# Side-chain replacements in a minibinder against ferredoxin

The target was a ferredoxin from Pseudomonadota.

Target sequence: MSDSYFQHHVFFCTNQRENGQACCQDYQASAMRDYMKQKVKALGLAGKGCVRINNAGCLDRCDLGPVLVIYPAGVWYTFVDNSDIDEIISEHLQNGRIVERLRLPL

Starting binder sequence: SVLSMSAKELRSKIRKRMREIFRKYGLNAKSQKLAIKLAMGMVEDVINGEDPEENEDMTLEDMEEYIEFIIKAIAKAQRELEKLLNQ

Here is the predicted structure of the unmutated complex.
């Protein structure tokens, strides 16, 4: 496997619903993605061989949301604030440990 | 570089490549839907100018190879779930 592939590719659900049902944008999902991107860059983790972060639109799990998924691991997380994002960065992205309190089932 | 491609061309080439990859790894409908959402999310971020420095040296071939890498991981997760349901 080439070292040029990302070790952790994070995809944020950025879906918005119109009828007041929970959606990822209710929790400022785009702002938290931007927060994660800034922190990952500041930590020197951004780029090939490390971490990439993208929007993915609706991932069909917004009722559990907000959600993100990390590949190639296939791990789904919810989050509510920047502190949760910090923990995902520290535990999963930097240390390969799953944050079980935030993990969603397959 | 993918940054020099039109949006229409990039979307078209990526969707075509994904259909080939889906057949290669035997993805079920649910896994194909997820793969499309992830891959097209990457494509739309490129089109919208997100993080251009991360994409400036990426060719179409590089992006297609990387998308295959991600789809292979989705296929692995599909197979693992299928094993659990058969236990």

All structures and binding effects described here were predicted by computation, and none was measured in a laboratory.

## A73S

The first candidate carried A73S in binder helix 4 and ranked level with the starting design, which remained the running best. Serine lay against target Y71 and P72 as alanine had, and its hydroxyl found no hydrogen-bond partner on the target. Binder Y66 lost its packing and hydrogen bond with target H9, at no evident cost.

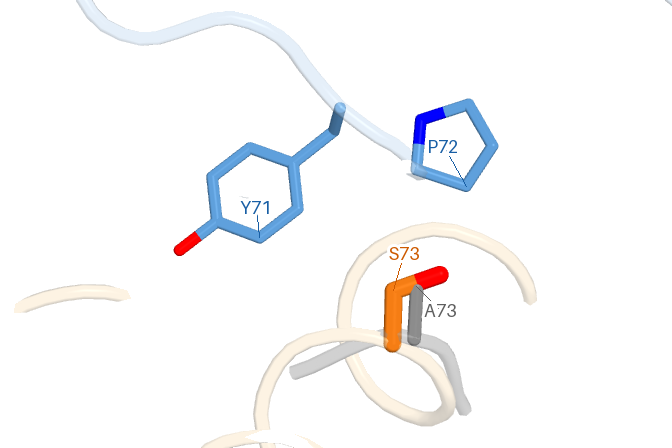
A73S beside target Y71 and P72, with the old side chain in gray, the new one in orange and target residues in blue. These views use one predicted model apiece and draw its polar contacts as dashes; the text follows the consensus of the predictions, so the two can differ.

## F69N

F69N, also in helix 4, was predicted to be harmless, and the starting design was retained. The phenylalanine ring had rested against target P72, whereas the smaller, polar asparagine only grazed target D3. Binder M42 also lost contact with target F11. The ring's contact with the proline therefore appeared to contribute little.

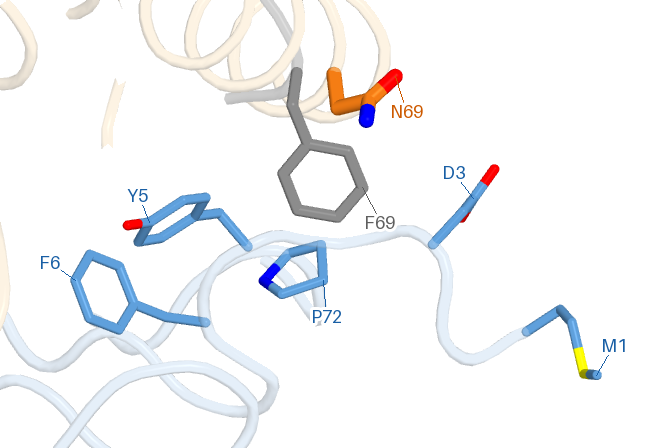
F69N with target M1, D3, Y5, F6 and P72.

## L34S

With L34S in helix 2, the candidate underperformed the running best in silico and was dropped. Leucine had leaned against W76 on a target strand, while serine made no lasting contact with the target. A new contact between binder M58 and target F6 did not compensate. Serine was probably too short and polar to cover the tryptophan's hydrophobic ring.

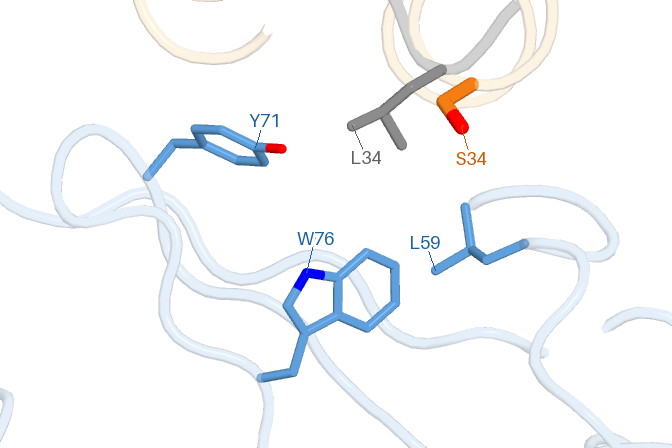
L34S with target L59, Y71 and W76.

## A73G

The A73G replacement left predicted affinity essentially unchanged and was not kept. Without the alanine methyl group, the position only brushed target Y71 and P72. Binder I70 gained contacts with target H9 and F11, while binder M42 lost F11 and binder Y66 lost its packing and hydrogen bond with H9. These shifts may have offset one another.

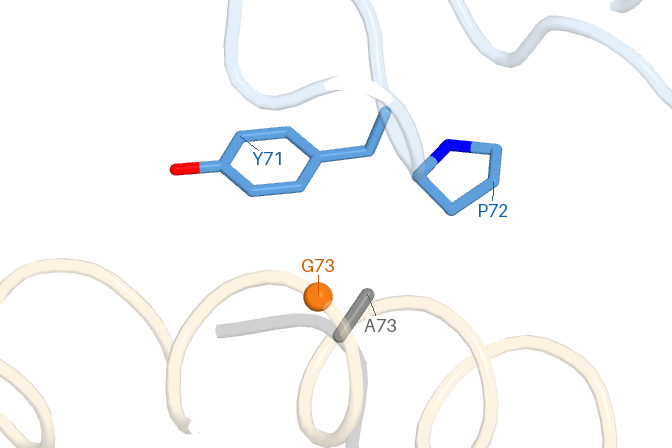
A73G with target Y71 and P72.

## F69Y

F69Y brought neither a predicted gain nor a loss, so the running best stood. Tyrosine preserved the ring's contact with target P72, and a salt bridge appeared elsewhere between binder E53 and target K41. Together with the asparagine result, this suggested that binder position 69 was fairly indifferent to side-chain size and polarity.

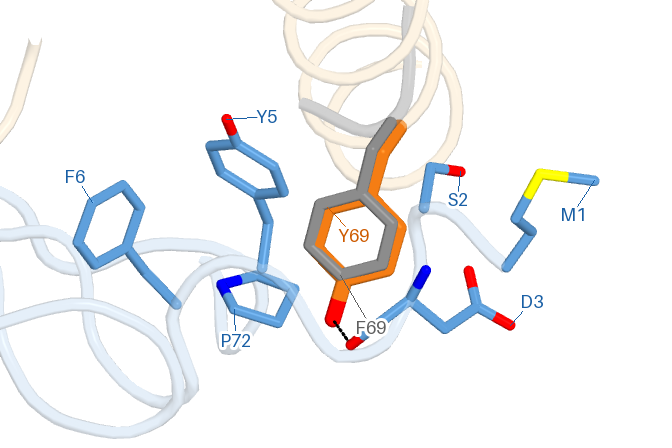
F69Y with target M1, S2, D3, Y5, F6 and P72.

## L38R

L38R, in helix 2, produced a large predicted loss and was rejected. Leucine had nestled against F11 and Y71, aromatic residues on the target's strands. With arginine, the binder could not be placed reliably on the target, so there were no new contacts to interpret. A plausible cause was the difficulty of fitting a longer, charged side chain into a hydrophobic site.

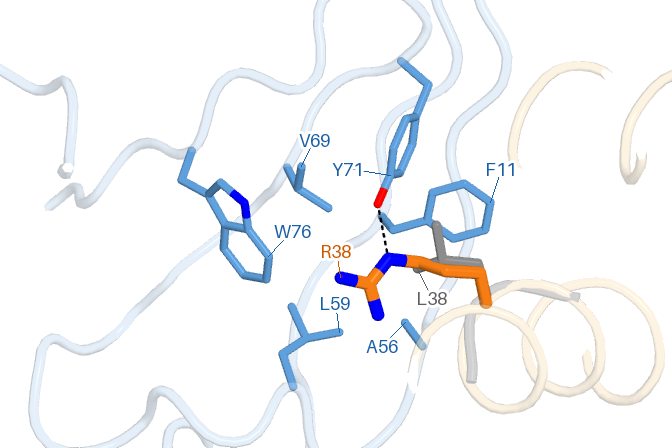
L38R with target F11, A56, L59, V69, Y71 and W76.

## A73F

The candidate bearing A73F ranked alongside the running best without displacing it. Phenylalanine met the same target residues as alanine, Y71 and P72, and binder E50 lost its salt bridge to target R33. Glycine, serine and phenylalanine had now all been tolerated here, which suggested that there was room for bulk but little reward for it.

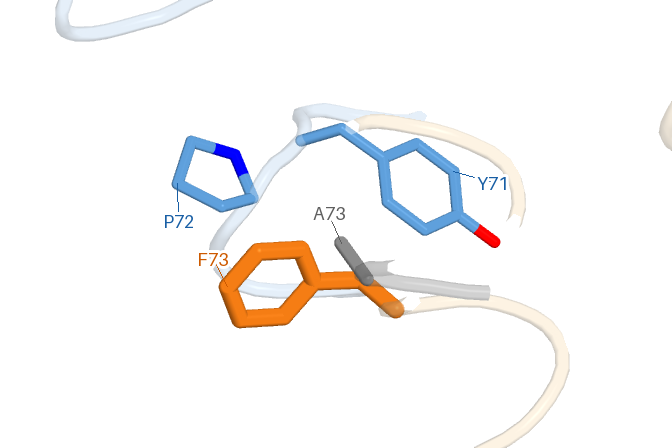
A73F with target Y71 and P72.

## A77Q

A77Q, in helix 4, outperformed the starting design in silico, and this candidate became the running best. Alanine had made no persistent contact with the target. Glutamine hydrogen-bonded to target Y71 and the backbone of target G74, and lay against G74 and L106. Binder E53 also formed a salt bridge with target K41.

The gain probably came from a side chain long enough to reach the target, ending in an amide that can both donate and accept hydrogen bonds. The salt bridge was a less likely cause, since it had also appeared with F69Y without benefit.

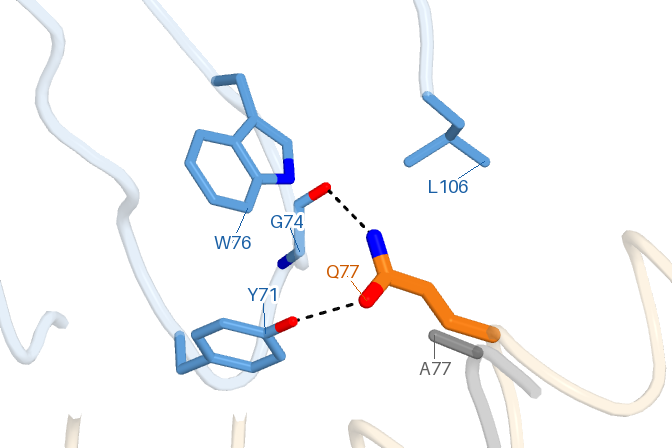
A77Q with target Y71, G74, W76 and L106.

## G41D

Added to the A77Q design, G41D in helix 2 was predicted to be harmful and was discarded. Glycine had made only glancing contact with target N55 and A56. Aspartate pressed against A56, but its neighbors on the helix gave way: binder L34 lost target W76, binder M42 lost target N54, and binder D45 lost its hydrogen bond to the backbone of target N55.

New contacts from binder D51, E54 and M58 to target K41, G47 and Y5, respectively, did not make up the difference. Having no side chain, glycine may have let helix 2 sit close to the target strand.

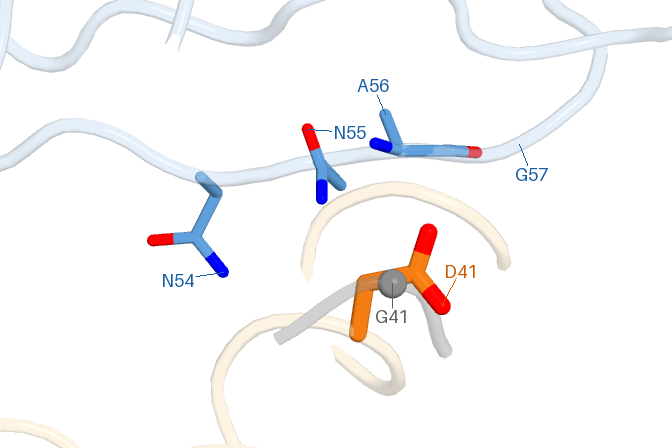
G41D with target N54, N55, A56 and G57.

## D45E

Lengthening an acidic side chain in helix 2 through D45E was neutral in silico, and aspartate was retained. Glutamate kept the salt bridge to target R33 and the hydrogen bonds to target N54 and the N55 backbone. It lost the other hydrogen bond to N55 and gained packing against N54. Elsewhere, binder M42 parted from target N54, and binder E53 from target K41. Either acid seemed able to serve this polar patch.

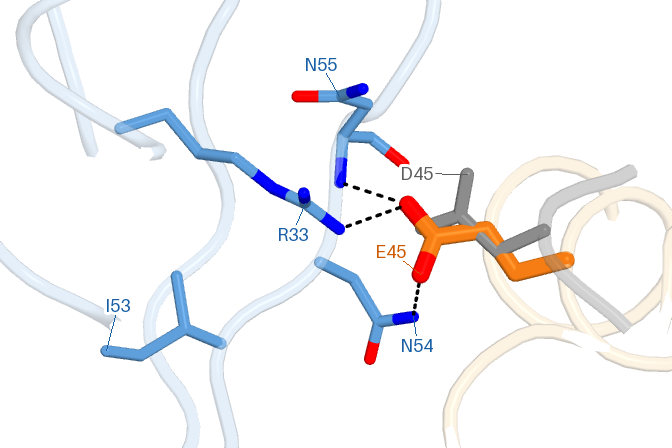
D45E with target R33, I53, N54 and N55.

## D57S

D57S, in a binder loop, made no appreciable difference to the ranking and was not adopted. In the running best, aspartate had only marginal contact with target K48, and the same held for serine. The salt bridge from binder E53 to target K41 disappeared. So loose an approach to the lysine probably left little to lose when the charge was removed.

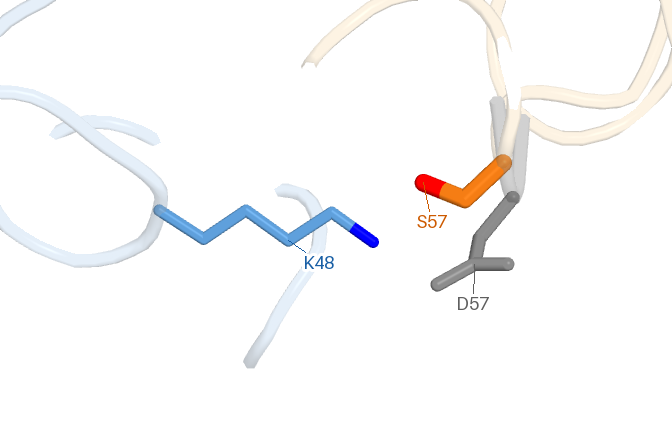
D57S with target K48.

## K33R

Predicted affinity was about the same with K33R in helix 2, leaving the running best unchanged. Lysine had only skimmed target D60 in that design, whereas arginine formed a salt bridge with it. Binder M58 and F69 gained contacts with target Y5 and S4, respectively, while binder E53 lost target K41. Salt bridges compete with hydration, which may explain why the new pair brought no net benefit.

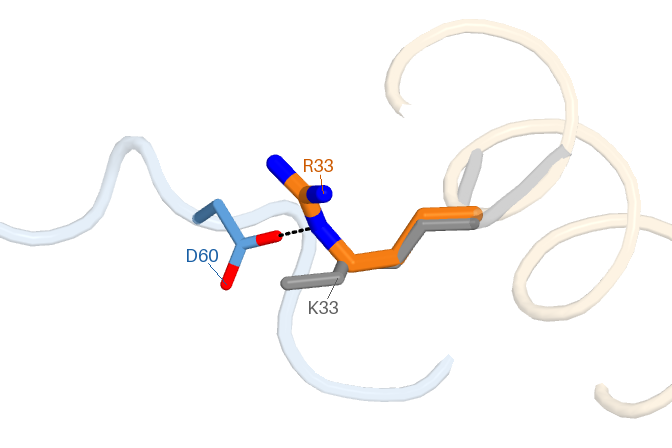
K33R with target D60.

## I74W

The I74W candidate, altered in helix 4, ranked worse than the running best and was set aside. Both isoleucine and tryptophan lay against target Y71, and no other contact changed, so the contacts did not explain the loss. The large, rigid indole may have been harder to accommodate.

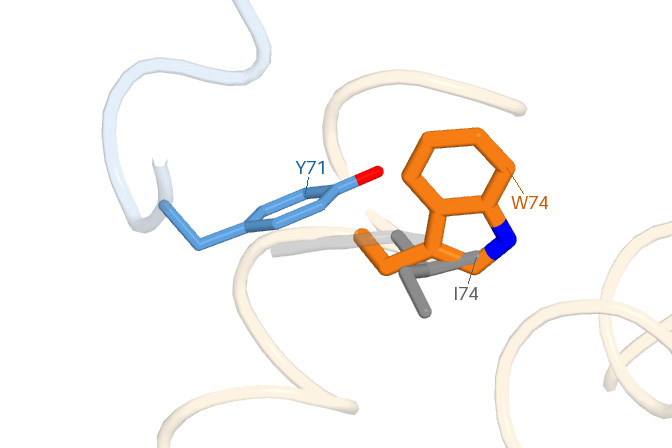
I74W with target Y71.

## M42T

M42T in helix 2 was predicted to be harmless but was not carried forward. Methionine had spanned target H9, F11 and N54, of which the shorter threonine reached only N54. Binder E54 gained contact with target G47, and binder Y66 lost target Y5. Although methionine looked well connected, its reach to the aromatic residues appeared dispensable.

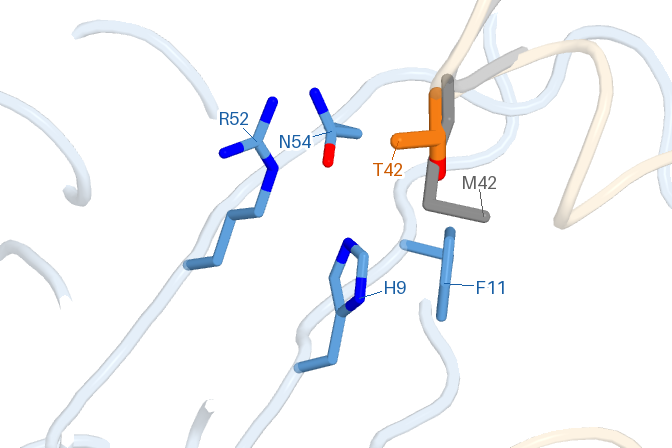
M42T with target H9, F11, R52 and N54.

## I74Q

I74Q ranked on a par with the running best, which kept its isoleucine. Glutamine maintained the contact with target Y71, binder M42 gained one with target R52, and binder Q77 lost its hydrogen bond to Y71. That bond thus seemed inessential. Because a polar residue was tolerated where tryptophan was not, size or shape probably mattered more than hydrophobicity at binder position 74.

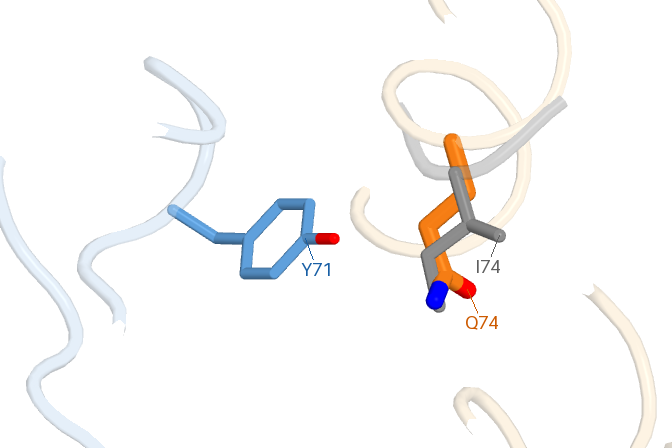
I74Q with target Y71.

## L38W

Predicted affinity was far lower with L38W, and leucine stayed in place. Tryptophan still contacted target F11 and Y71, but binder A73 lost its contact with Y71. That modest change alone hardly accounted for so large a loss. Considered with L38R, the result suggested a closely fitted site that suited leucine and resisted larger side chains, whether charged or aromatic.

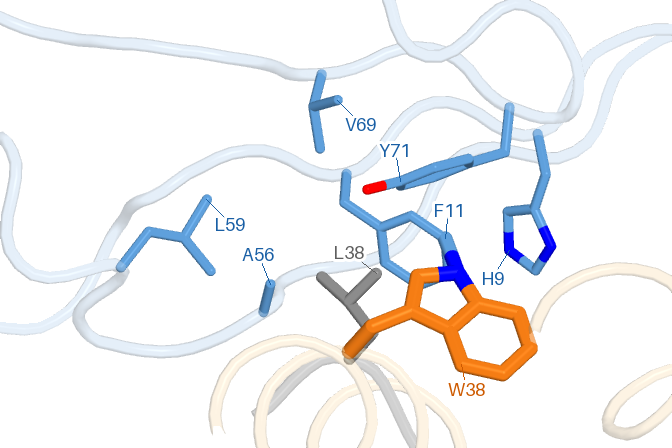
L38W with target H9, F11, A56, L59, V69 and Y71.

## Y66D

Y66D, in helix 4, produced a large predicted gain, making Y66D/A77Q the running best. Tyrosine had rested against target Y5 and F6, whereas aspartate contacted only F6 and formed no salt bridge with the target. Meanwhile binder I70, about one helical turn away, gained contacts with target H9 and F11.

Removing the bulky ring may have allowed helix 4 to settle more favorably against the target's strands. However, the same I70 contacts had appeared with A73G, alongside other losses and without a gain, so they offered only a partial explanation. No other replacement was tried at this position, and the effects of smaller size and negative charge could not be separated.

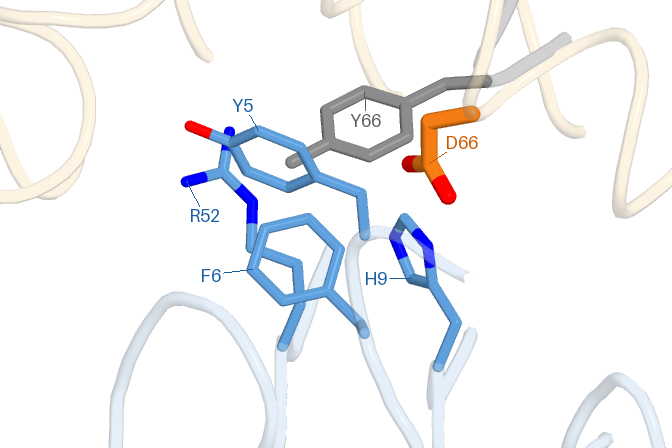
Y66D with target Y5, F6, H9 and R52.

## D62E

On the Y66D/A77Q background, D62E in helix 4 was neutral in silico and was not retained. Aspartate had lacked a stable target partner, while the longer glutamate formed a salt bridge with target K48. Binder D51 also gained one with target K41. As with K33R, new charge pairing did not translate into a better ranking.

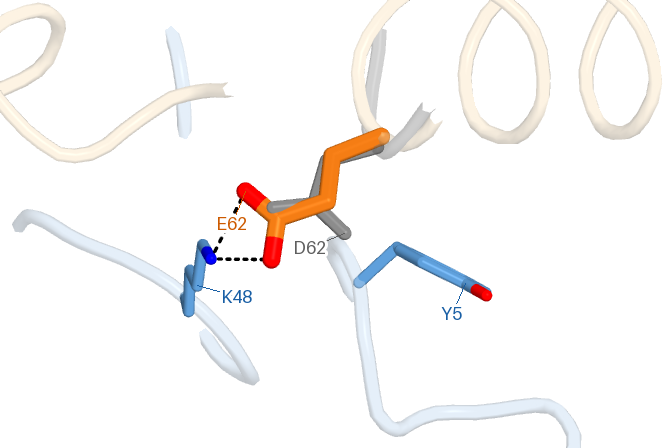
D62E with target Y5 and K48.

## A73S with Y66D/A77Q

A73S, now made in the Y66D/A77Q design, was again predicted to be harmless, and alanine was kept. Serine preserved the contacts with target Y71 and P72, and none changed elsewhere. The agreement between the two backgrounds supported the view that binder position 73 was permissive.

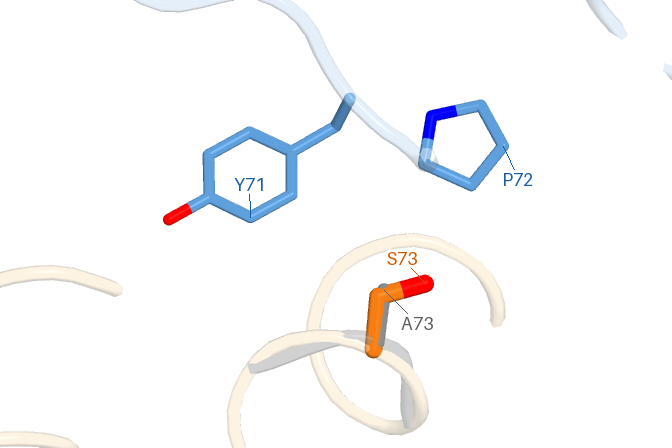
A73S with target Y71 and P72.

## Y66D/A77Q and what the predictions favored

The best design overall was Y66D/A77Q, which ranked far better than the starting design and had a confidently predicted interface.

Final binder sequence: SVLSMSAKELRSKIRKRMREIFRKYGLNAKSQKLAIKLAMGMVEDVINGEDPEENEDMTLEDMEEDIEFIIKAIAKQQRELEKLLNQ

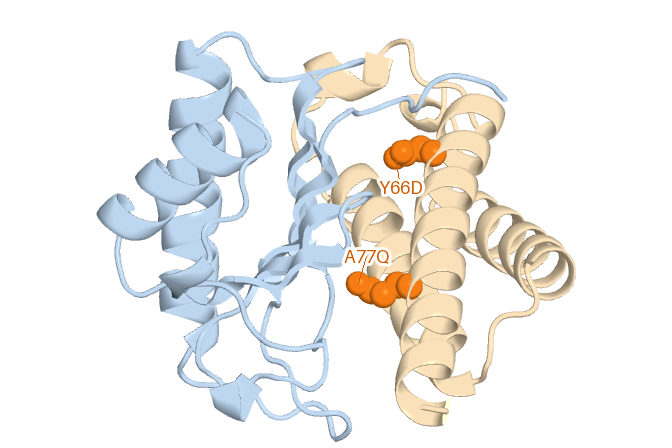
The whole final complex, with the target in pale blue, the binder in pale orange and the Y66D/A77Q side chains as orange spheres.

The predictions favored well-fitted hydrophobic side chains against the aromatic residues of the target's strands. In binder helix 2, this meant leucine at 38 against target F11 and Y71, and leucine at 34 against target W76, with glycine at 41 where the helix passed close to the target. In helix 4, they favored aspartate over tyrosine at 66, with binder I70 covering target H9, F11 and Y71. They also favored glutamine at 77, whose hydrogen bond to the backbone of target G74 persisted in the final design although the one to Y71 did not.

Polar contacts accompanied this core. Binder D45 hydrogen-bonded to target N54 and N55, and glutamate served about equally well. Binder E50, D51 and E54 paired with the target's basic R33, K37 and R52, while binder K37 bonded to the backbone of target C58, but these binder positions were never varied.

The replacements to avoid, according to the predictions, were arginine or tryptophan at binder position 38 above all, followed by serine at 34, aspartate at 41 and tryptophan at 74. Binder positions 33, 42, 57, 62, 69 and 73 tolerated everything tried, and position 74 accepted glutamine. Overall, predicted affinity appeared to depend more on side-chain fit against the target's strands than on additional salt bridges.